Mutating an antibody Fv against an acidic face of a MarR family regulator

The chemical problem at this site is how to cover a surface crowded with carboxylates. Aspartates and glutamates lie among small hydrophobic patches, and burying an acidic group costs hydration that a binder has to repay with hydrogen bonds or opposite charge. The target is a DNA-binding MarR family transcriptional regulator from Microbacterium.

Target sequence: MVTPVARDKELSKALFGSSHMHAVIVAISDIDSDDFSAPQIMELTGLAASSVHTLITRLLRAGLIAKSGGLPGERTILYRREETNALEALARLGVRVAT

Starting Fv: VH: QVQLQQSGADLVRPGASVKLSCTASGFSISYRAMHWVKQRPEQGLEWIGRIIPTLGEIKYAPKFQDKATLTADTSSNTAYLQLSSLTSEDTAVYYCGRPNSPESWGQGTTLTVSS VL: DIVMTQSQKLMSTSVGDRVSITCKASQIIDVNLAWYQQKPGQSPKPLIYLASRRFTGVPDRFTGSGSGTDFTLTINNVQSDDLADYFCLQYLQSPFTFGAGTKLELK

The two are predicted to dock like this:
Amino acid sequence: MVTPVARDKELSKALFGSSHMHAVIVAISDIDSDDFSAPQIMELTGLAASSVHTLITRLLRAGLIAKSGGLPGERTILYRREETNALEALARLGVRVAT
Amino acid sequence: QVQLQQSGADLVRPGASVKLSCTASGFSISYRAMHWVKQRPEQGLEWIGRIIPTLGEIKYAPKFQDKATLTADTSSNTAYLQLSSLTSEDTAVYYCGRPNSPESWGQGTTLTVSS
Amino acid sequence: DIVMTQSQKLMSTSVGDRVSITCKASQIIDVNLAWYQQKPGQSPKPLIYLASRRFTGVPDRFTGSGSGTDFTLTINNVQSDDLADYFCLQYLQSPFTFGAGTKLELK
């Protein structure tokens, strides 16, 4: 019996080459503020920092997000969504399984 | 227009269970984190936990791990908070919401546990 | 758990004043702090995220500052509509934790 979590990881692996990318995209879509940070994604997904940064790098390369800068005097990198409609569509993958 | 509508006030006896509801309109809860908080006048706001239905991700604050059960019904776009083995300490206002969203808090549900 | 301390429980002010409400975290949370406003009988309303960024629709007389462990919400030119309770929230790690609140009232 395939659980919802296992099904999501299989879907994510098939479509993105990583069992965790869909979870990262869902987390980014869930954060309503204009900017977001890697720690927020780690909290929502439970993923390690190295995994989150690797997947963020792929989203940056794909042009779906961009660096929006940093806060003065802080090390935290902020990101902004460049393709909000595309990210929302990707987050909805698997929500309604059609035959 | 994003809105969260919570179930009405409830008066229950100690030892019972209750299931509070939170129905969203204007967005789908299936790929969103839905959070629950408890507010009492002397204790302030306490985070209970959150659920992300599509990922199957549920987190609870340790204090609520044996008290609360979070579930969701994506077909009705409704999140649920079940509270078990009720005591007077469970008398509170309960909010569902999404942190960092200006219009994504529900109106609150008053639960009164009276012996 | 990360404890959020708001040292002032009650602040008295006058319309037009500038007030500062402080919040201190028991450990470093970088900028993962939000401020909320709550009026009697209402849900909490978000004001500030990432310590210093205003949510859409929040008047610019509300400013947030700080990082690490020490944070401040400043209200310039206080209006009567600003009389409410103000809470900080850390969202770096679970469990998310709130400050006990600061009530702002007329002198």
């Amino acid at each position: 019996m395939v659980t919802p979590v296992a099904r999501d990881k299989e879907l994510s692996k098939a479509l993105f080459g990583s069992s965790h990318m869909h979870a990262v995209i869902v987390a980014i879509s869930d954060i309503d503020s204009d900017d977001f940070s890697a720690p927020q994604i780690m909290e929502l997904t439970g993923l390690a920092a190295s995994s989150v940064h690797t997947l963020i790098t792929r989203l940056l390369r794909a042009g779906l997000i961009a660096k929006s800068g940093g806060l003065p005097g802080e090390r935290t990198i902020l990101y902004r969504r460049e393709e909000t409609n595309a990210l929302e569509a990707l987050a909805r993958l698997g929500v309604r399984v059609a035959t | 227009q994003v809105q969260l509508q919570q179930s009405g006030a409830d008066l229950v006896r100690p030892g019972a269970s209750v299931k509070l509801s939170c129905t969203a309109s204007g967005f789908s809860i299936s790929y969103r984190a839905m959070h629950w908080v408890k507010q009492r006048p002397e204790q302030g706001l306490e985070w209970i936990g959150r659920i992300i239905p599509t990922l199957g991700e549920i987190k609870y604050a340790p204090k609520f791990q044996d008290k609360a059960t979070l579930t969701a019904d994506t077909s009705s776009n409704t999140a649920y908070l079940q509270l078990s083995s009720l005591t007077s300490e469970d008398t509170a206002v309960y909010y569902c919401g999404r942190p960092n969203s200006p219009e994504s808090w529900g109106q609150g549900t008053t639960l009164t546990v009276s012996s | 758990d990360i404890v959020m301390t708001q040292s002032q429980k009650l602040m008295s002010t006058s319309v037009g004043d500038r007030v500062s409400i402080t919040c201190k975290a028991s450990q470093i949370i970088d900028v993962n702090l939000a401020w909320y406003q709550q009026k009697p009988g209402q849900s909490p309303k978000p004001l500030i995220y990432l310590a210093s960024r205003r949510f859409t629709g929040v008047p610019d007389r509300f400013t947030g500052s700080g990082s690490g462990t020490d944070f401040t919400l400043t209200i310039n030119n206080v209006q009567s509509d600003d009389l409410a309770d103000y809470f900080c929230l850390q969202y770096l790690q679970s469990p998310f934790t709130f400050g006990a609140g600061t009530k702002l009232e007329l002198k």

The structures here are computed and every outcome is inferred from them, with nothing measured. Numbering runs sequentially along each chain, without an antibody numbering scheme. Each candidate is compared with the template it is built on, meaning the best design so far.

The first candidate is heavy-chain R98H, in CDR-H3, where the arginine forms salt bridges with target D30 and D32 and a hydrogen bond to the D30 backbone. Compared with the template, it produces equivalent predicted binding, so the template stays. The histidine packs against D30 and hydrogen bonds to its side chain and backbone, which apparently makes up for the lost salt bridges.

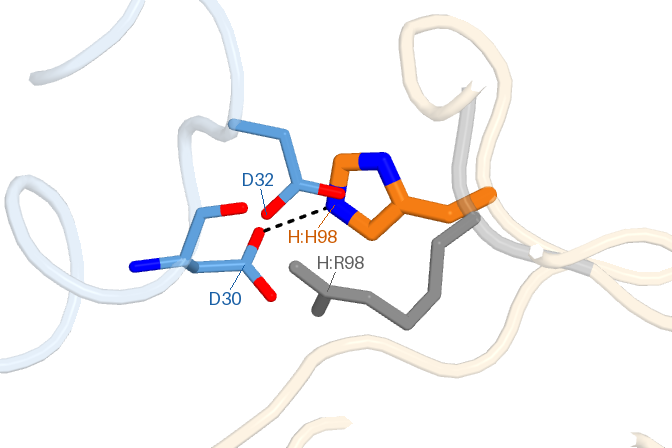
Heavy-chain R98H beside target D30 and D32, with the old side chain gray, the new one orange and target residues blue. Throughout, dashed lines are the polar contacts of just the one model drawn; only those that persist from model to model count as bonds in the text.

Heavy-chain R98S replaces the same arginine facing target D30 and D32. With this variant, binding is expected to decrease sharply, and no reliable pose emerges. Serine is probably too short to reach the aspartates as arginine and histidine do.

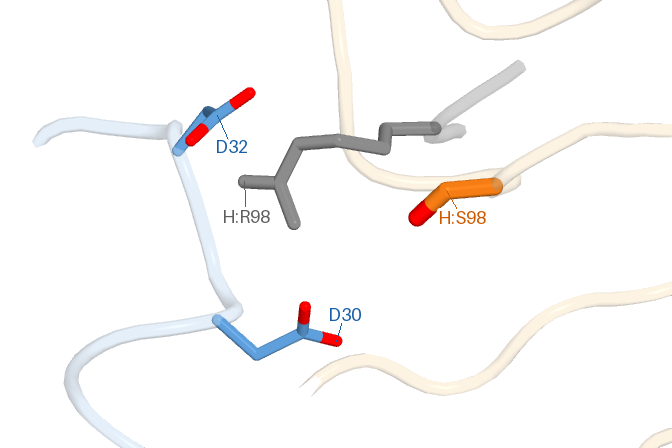
Heavy-chain R98S with target D30 and D32.

Light-chain L92A shortens a CDR-L3 leucine that only grazes target P39 and E43. The predicted verdict is unfavorable. Alanine retains just a faint contact with E43. The leucine may provide useful cover near P39, though such marginal contacts explain little.

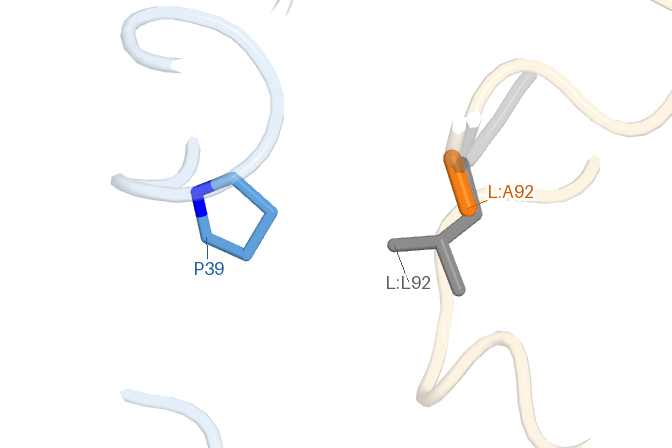
Light-chain L92A with target P39.

Heavy-chain I52F changes a CDR-H2 isoleucine resting against target L44. It is likely beneficial for binding, and it becomes the template. The phenylalanine keeps L44 and also reaches target V26 and D30, suggesting that the broader ring fills space between two helical patches that isoleucine cannot span.

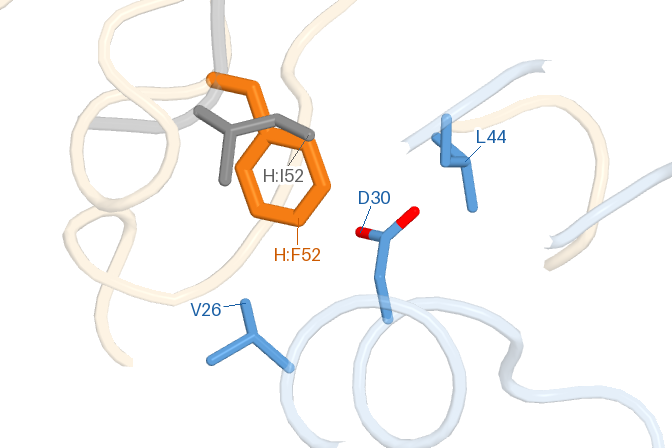
Heavy-chain I52F with target V26, D30 and L44.

Heavy-chain A33S is in CDR-H1, where alanine hydrogen bonds to target D30 through its own backbone. The mutation produces tighter predicted binding and is carried forward. Serine preserves that bond and adds one from its hydroxyl, plausibly giving the carboxylate another partner for very little added bulk.

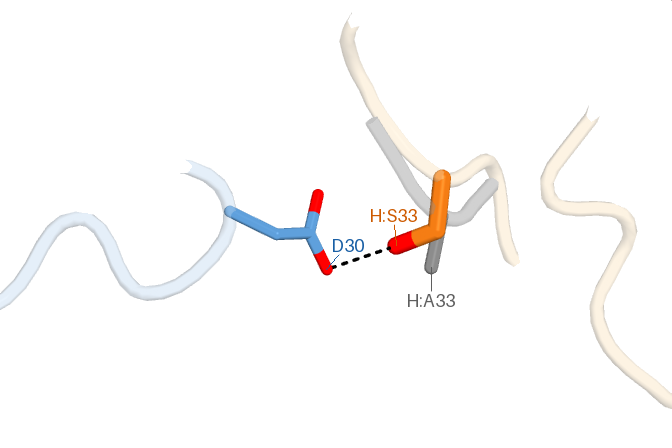
Heavy-chain A33S with target D30.

Next is heavy-chain N100H + light-chain V31I + light-chain F96Y. The asparagine shares a backbone hydrogen bond with target S33, the valine sits against target T76, and the phenylalanine against target E43. Binding is expected to stay level, and the template is unchanged. Histidine packs on target I31 and pairs backbones with D32 and S33, isoleucine extends to E74, and tyrosine hydrogen bonds to E43. Heavy-chain K59 loses its E43 salt bridge, however, so gains and losses may cancel.

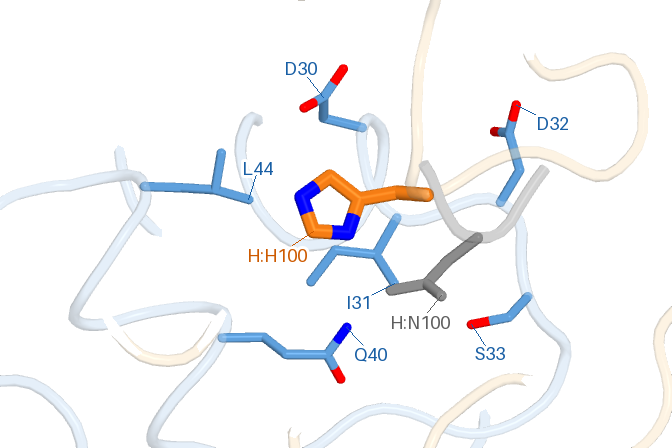
Heavy-chain N100H with target D30, I31, D32, S33, Q40 and L44.

Heavy-chain P99G replaces a CDR-H3 proline that has no lasting contact with the target. The computed verdict is unfavorable. Glycine merely brushes target D30, while heavy-chain R98 loses its bonds to D30 and heavy-chain S101 its bond to target D32. Heavy-chain N100 gains contacts with target I31 and Q40, so the loop seems to rearrange without enough return.

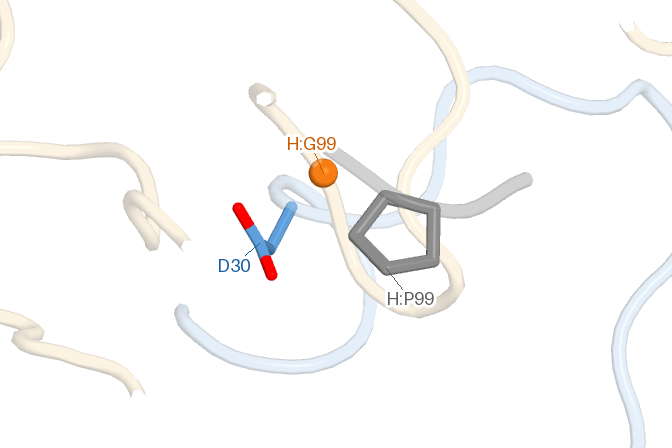
Heavy-chain P99G near target D30, with the old binder overlaid on the new pose.

In heavy-chain G56H + heavy-chain R98L + light-chain Y49I, the glycine lies just within reach of target V5, and the arginine binds target D30 and D32. The framework tyrosine packs against target S33 and D35 and hydrogen bonds to the D35 backbone. The combination is likely detrimental to binding. Histidine picks up target P4 and V5, but leucine holds no stable contact and isoleucine only skims target S33 and Q40. Losing polar partners for the acidic loop is a plausible cause, though no single mutation can be blamed.

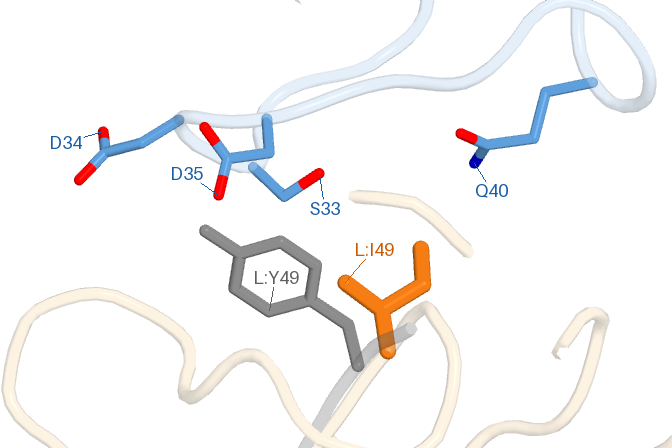
Light-chain Y49I with target S33, D34, D35 and Q40.

Heavy-chain N100H alone replaces the asparagine whose backbone pairs with target S33. It produces equivalent predicted binding and is not kept. The histidine makes only glancing contact with target I31, S33 and Q40. A new salt bridge from heavy-chain R32 to target D32 may offset the lost backbone bond.

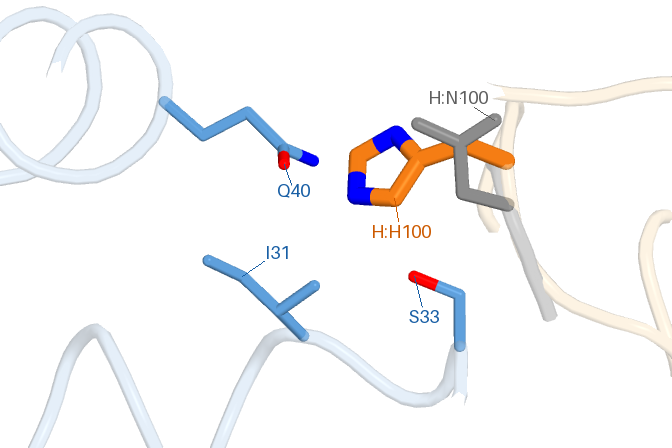
Heavy-chain N100H with target I31, S33 and Q40.

Light-chain F96I changes the CDR-L3 ring lying against target E43. Binding is expected to fall far below the template's. Isoleucine finds no consistent contact, and light-chain L92 comes away from target P39. Since tyrosine is tolerated here within a combination, the position seems to need an aromatic ring's reach and flat face.

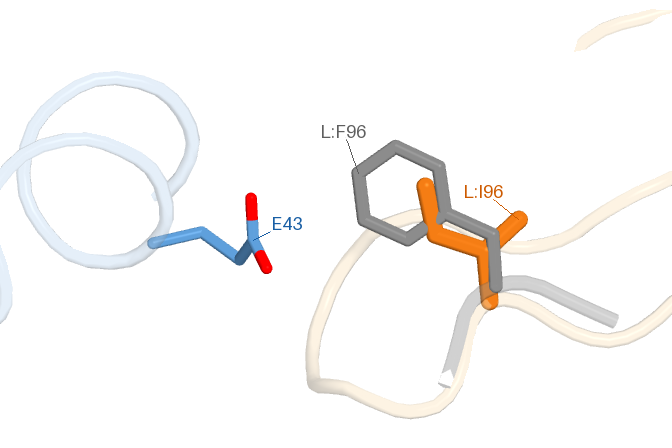
Light-chain F96I with target E43.

Heavy-chain L55Y alters a CDR-H2 leucine nestled against target A23 and V26. The predicted verdict is neutral, so leucine stays. Tyrosine keeps both contacts and hydrogen bonds to target D8, but heavy-chain F52 loses target L44, which may cancel the gain.

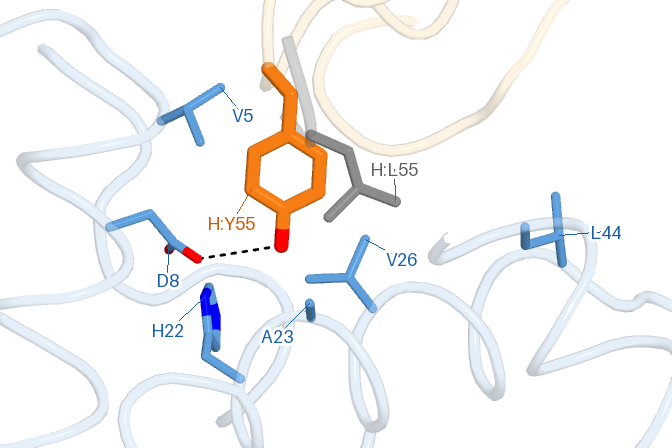
Heavy-chain L55Y with target V5, D8, H22, A23, V26 and L44.

Then comes heavy-chain R32H + light-chain Y49Q + light-chain S52I. The arginine hydrogen bonds to target S29 and pairs with target E88, the tyrosine covers target S33 and D35, and the serine has no regular partner. This set is likely very detrimental to binding. Histidine bonds to target D30 instead, glutamine holds target S33 but not D35, and isoleucine meets target L71. The arginine's and tyrosine's lost contacts could both contribute.

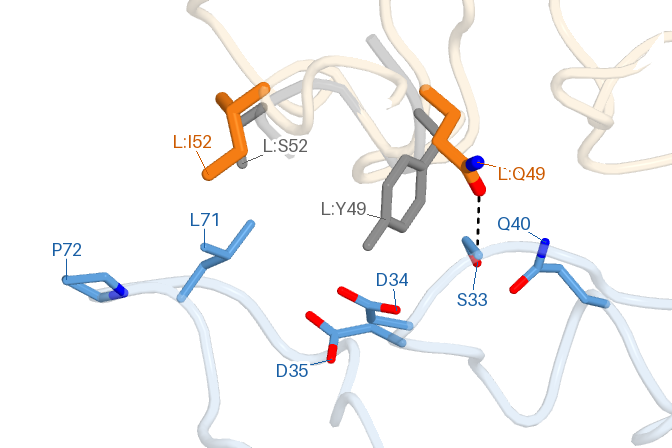
Light-chain Y49Q + S52I with target S33, D34, D35, Q40, L71 and P72.

Heavy-chain R32Y changes only that CDR-H1 arginine, the partner of target S29 and E88. It produces much looser predicted binding. Tyrosine packs against S29 and target D30 but replaces neither the hydrogen bond nor the salt bridge. As with histidine, a ring appears to be a poor substitute for a flexible cation among these acids.

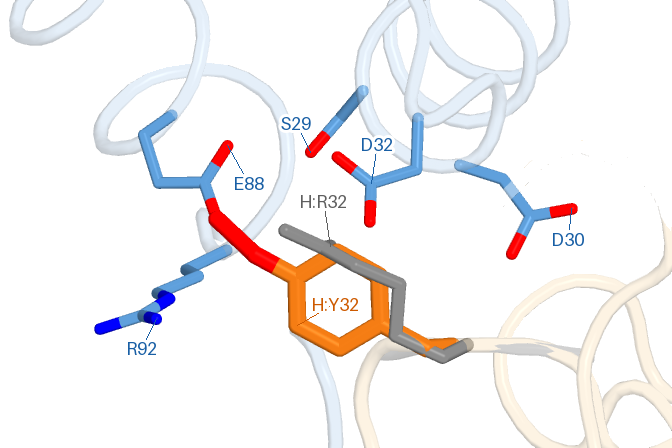
Heavy-chain R32Y with target S29, D30, D32, E88 and R92.

Heavy-chain P99G + heavy-chain N100H + light-chain N32S changes the proline with no lasting contact, the asparagine paired with the target S33 backbone, and a CDR-L1 asparagine hydrogen bonded to target S37. Binding is expected to increase, and this becomes the template. Histidine now hydrogen bonds to target Q40 and E43 and packs against Q40 and L44. Glycine only grazes target D30 and serine target P39, while heavy-chain R98 lets go of D30.

Alone, P99G is predicted to hurt and N100H to be neutral. Perhaps glycine's flexibility lets histidine reach the target helix, but light-chain N32S is never tested separately, so the credit belongs to the set.

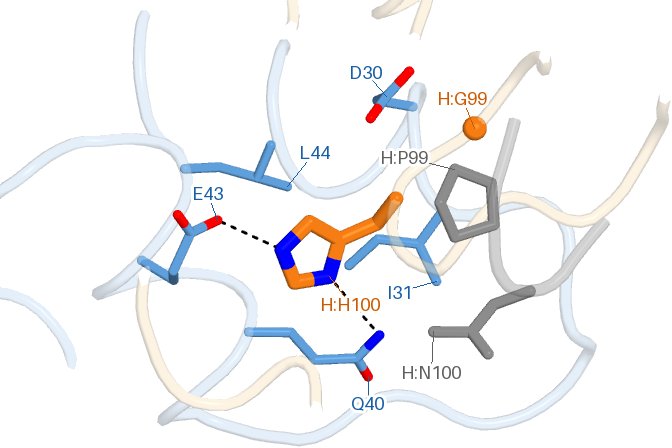
Heavy-chain P99G + N100H with target D30, I31, Q40, E43 and L44, the old binder overlaid on the new pose.

In heavy-chain R32N + heavy-chain H100Y + light-chain S94F, the arginine bonds to the target S29 backbone, the histidine engages target Q40, E43 and L44, and the CDR-L3 serine lightly touches E43. The predicted verdict is strongly unfavorable. No dependable pose is found, so there are no contacts to interpret. Losing the arginine fits the other results at that position, but either new ring could also crowd the interface.

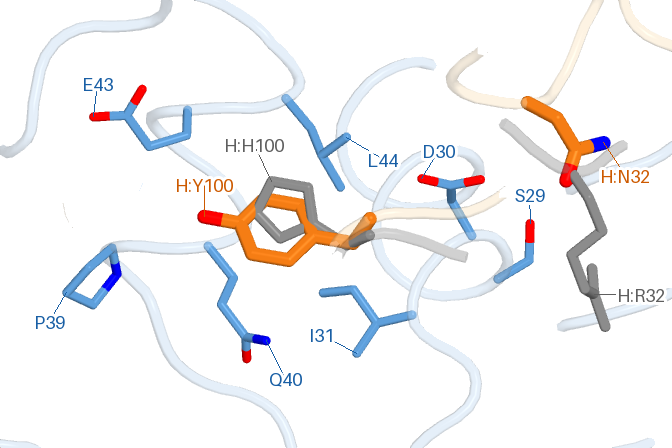
Heavy-chain R32N + H100Y with target S29, D30, I31, P39, Q40, E43 and L44.

Heavy-chain H100Q replaces only the histidine contacting target Q40, E43 and L44. It is likely detrimental to binding. Glutamine reproduces those contacts and adds a hydrogen bond to the Q40 backbone, so the contacts do not explain the result. The more rigid ring may simply fit at a lower cost in flexibility.

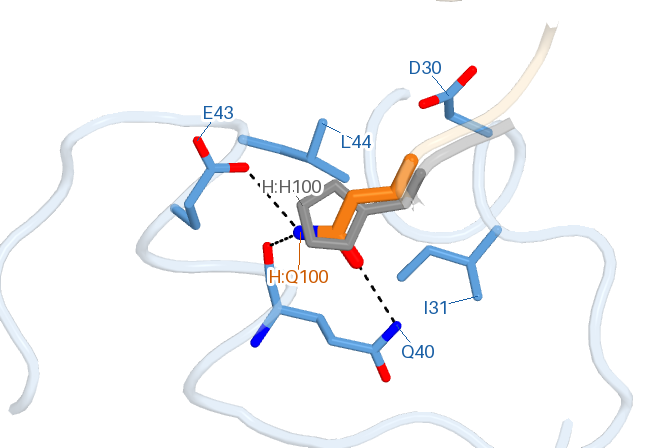
Heavy-chain H100Q with target D30, I31, Q40, E43 and L44.

Heavy-chain G99Q adds a side chain where glycine just skirts target D30. It produces looser predicted binding. Glutamine hydrogen bonds to the backbone of target S29 and D30 and packs against D30 and D32, so added contacts again fail to account for the outcome. This version of the loop may rely on glycine's backbone freedom.

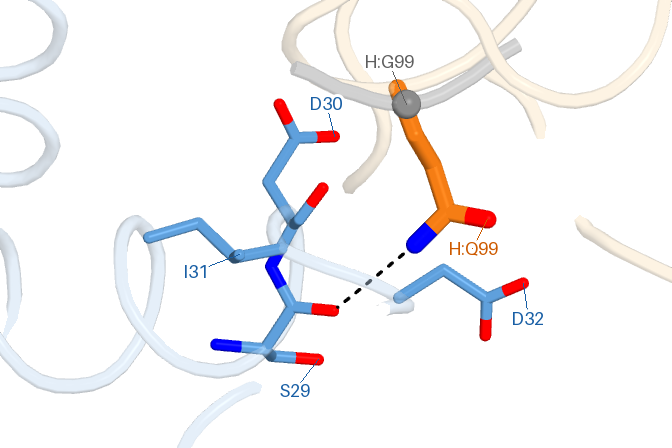
Heavy-chain G99Q with target S29, D30, I31 and D32.

The best design overall carries heavy-chain A33S + I52F + P99G + N100H and light-chain N32S. It is predicted to bind far better than the starting Fv, with a confidently modelled interface.

Final Fv: VH: QVQLQQSGADLVRPGASVKLSCTASGFSISYRSMHWVKQRPEQGLEWIGRIFPTLGEIKYAPKFQDKATLTADTSSNTAYLQLSSLTSEDTAVYYCGRGHSPESWGQGTTLTVSS VL: DIVMTQSQKLMSTSVGDRVSITCKASQIIDVSLAWYQQKPGQSPKPLIYLASRRFTGVPDRFTGSGSGTDFTLTINNVQSDDLADYFCLQYLQSPFTFGAGTKLELK

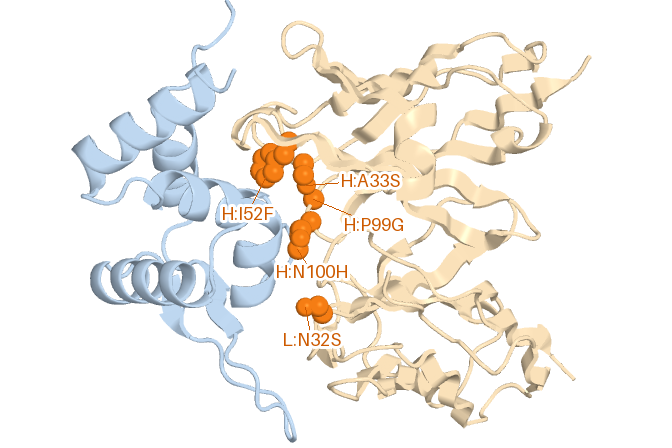
The final complex, with the target pale blue, the binder pale orange and side chains that differ from the start as orange spheres.

For the acidic stretch around target D30 and D32, the predictions favor a small hydroxyl at heavy-chain 33, arginine at heavy-chain 32 next to target S29, and a polar side chain with reach at heavy-chain 98. That last is arginine here, although histidine serves in the starting background. Target V26 and L44 suit phenylalanine at heavy-chain 52, with leucine or tyrosine at heavy-chain 55 covering A23 and V26.

At target Q40 and E43, they favor histidine at heavy-chain 100, accompanied by heavy-chain G99 and light-chain S32, and an aromatic ring at light-chain 96. Heavy-chain R50 and K59 supply countercharge to E43, and light-chain Y49 and R53 hold target D35, though none of these is tested alone.

The predictions argue against shrinking heavy-chain R98 or light-chain L92, replacing heavy-chain R32, removing the ring at light-chain 96, and introducing heavy-chain G99 by itself. Extra hydrogen bonds are no guarantee either, since glutamine at heavy-chain 99 or 100 adds them and still weakens predicted binding.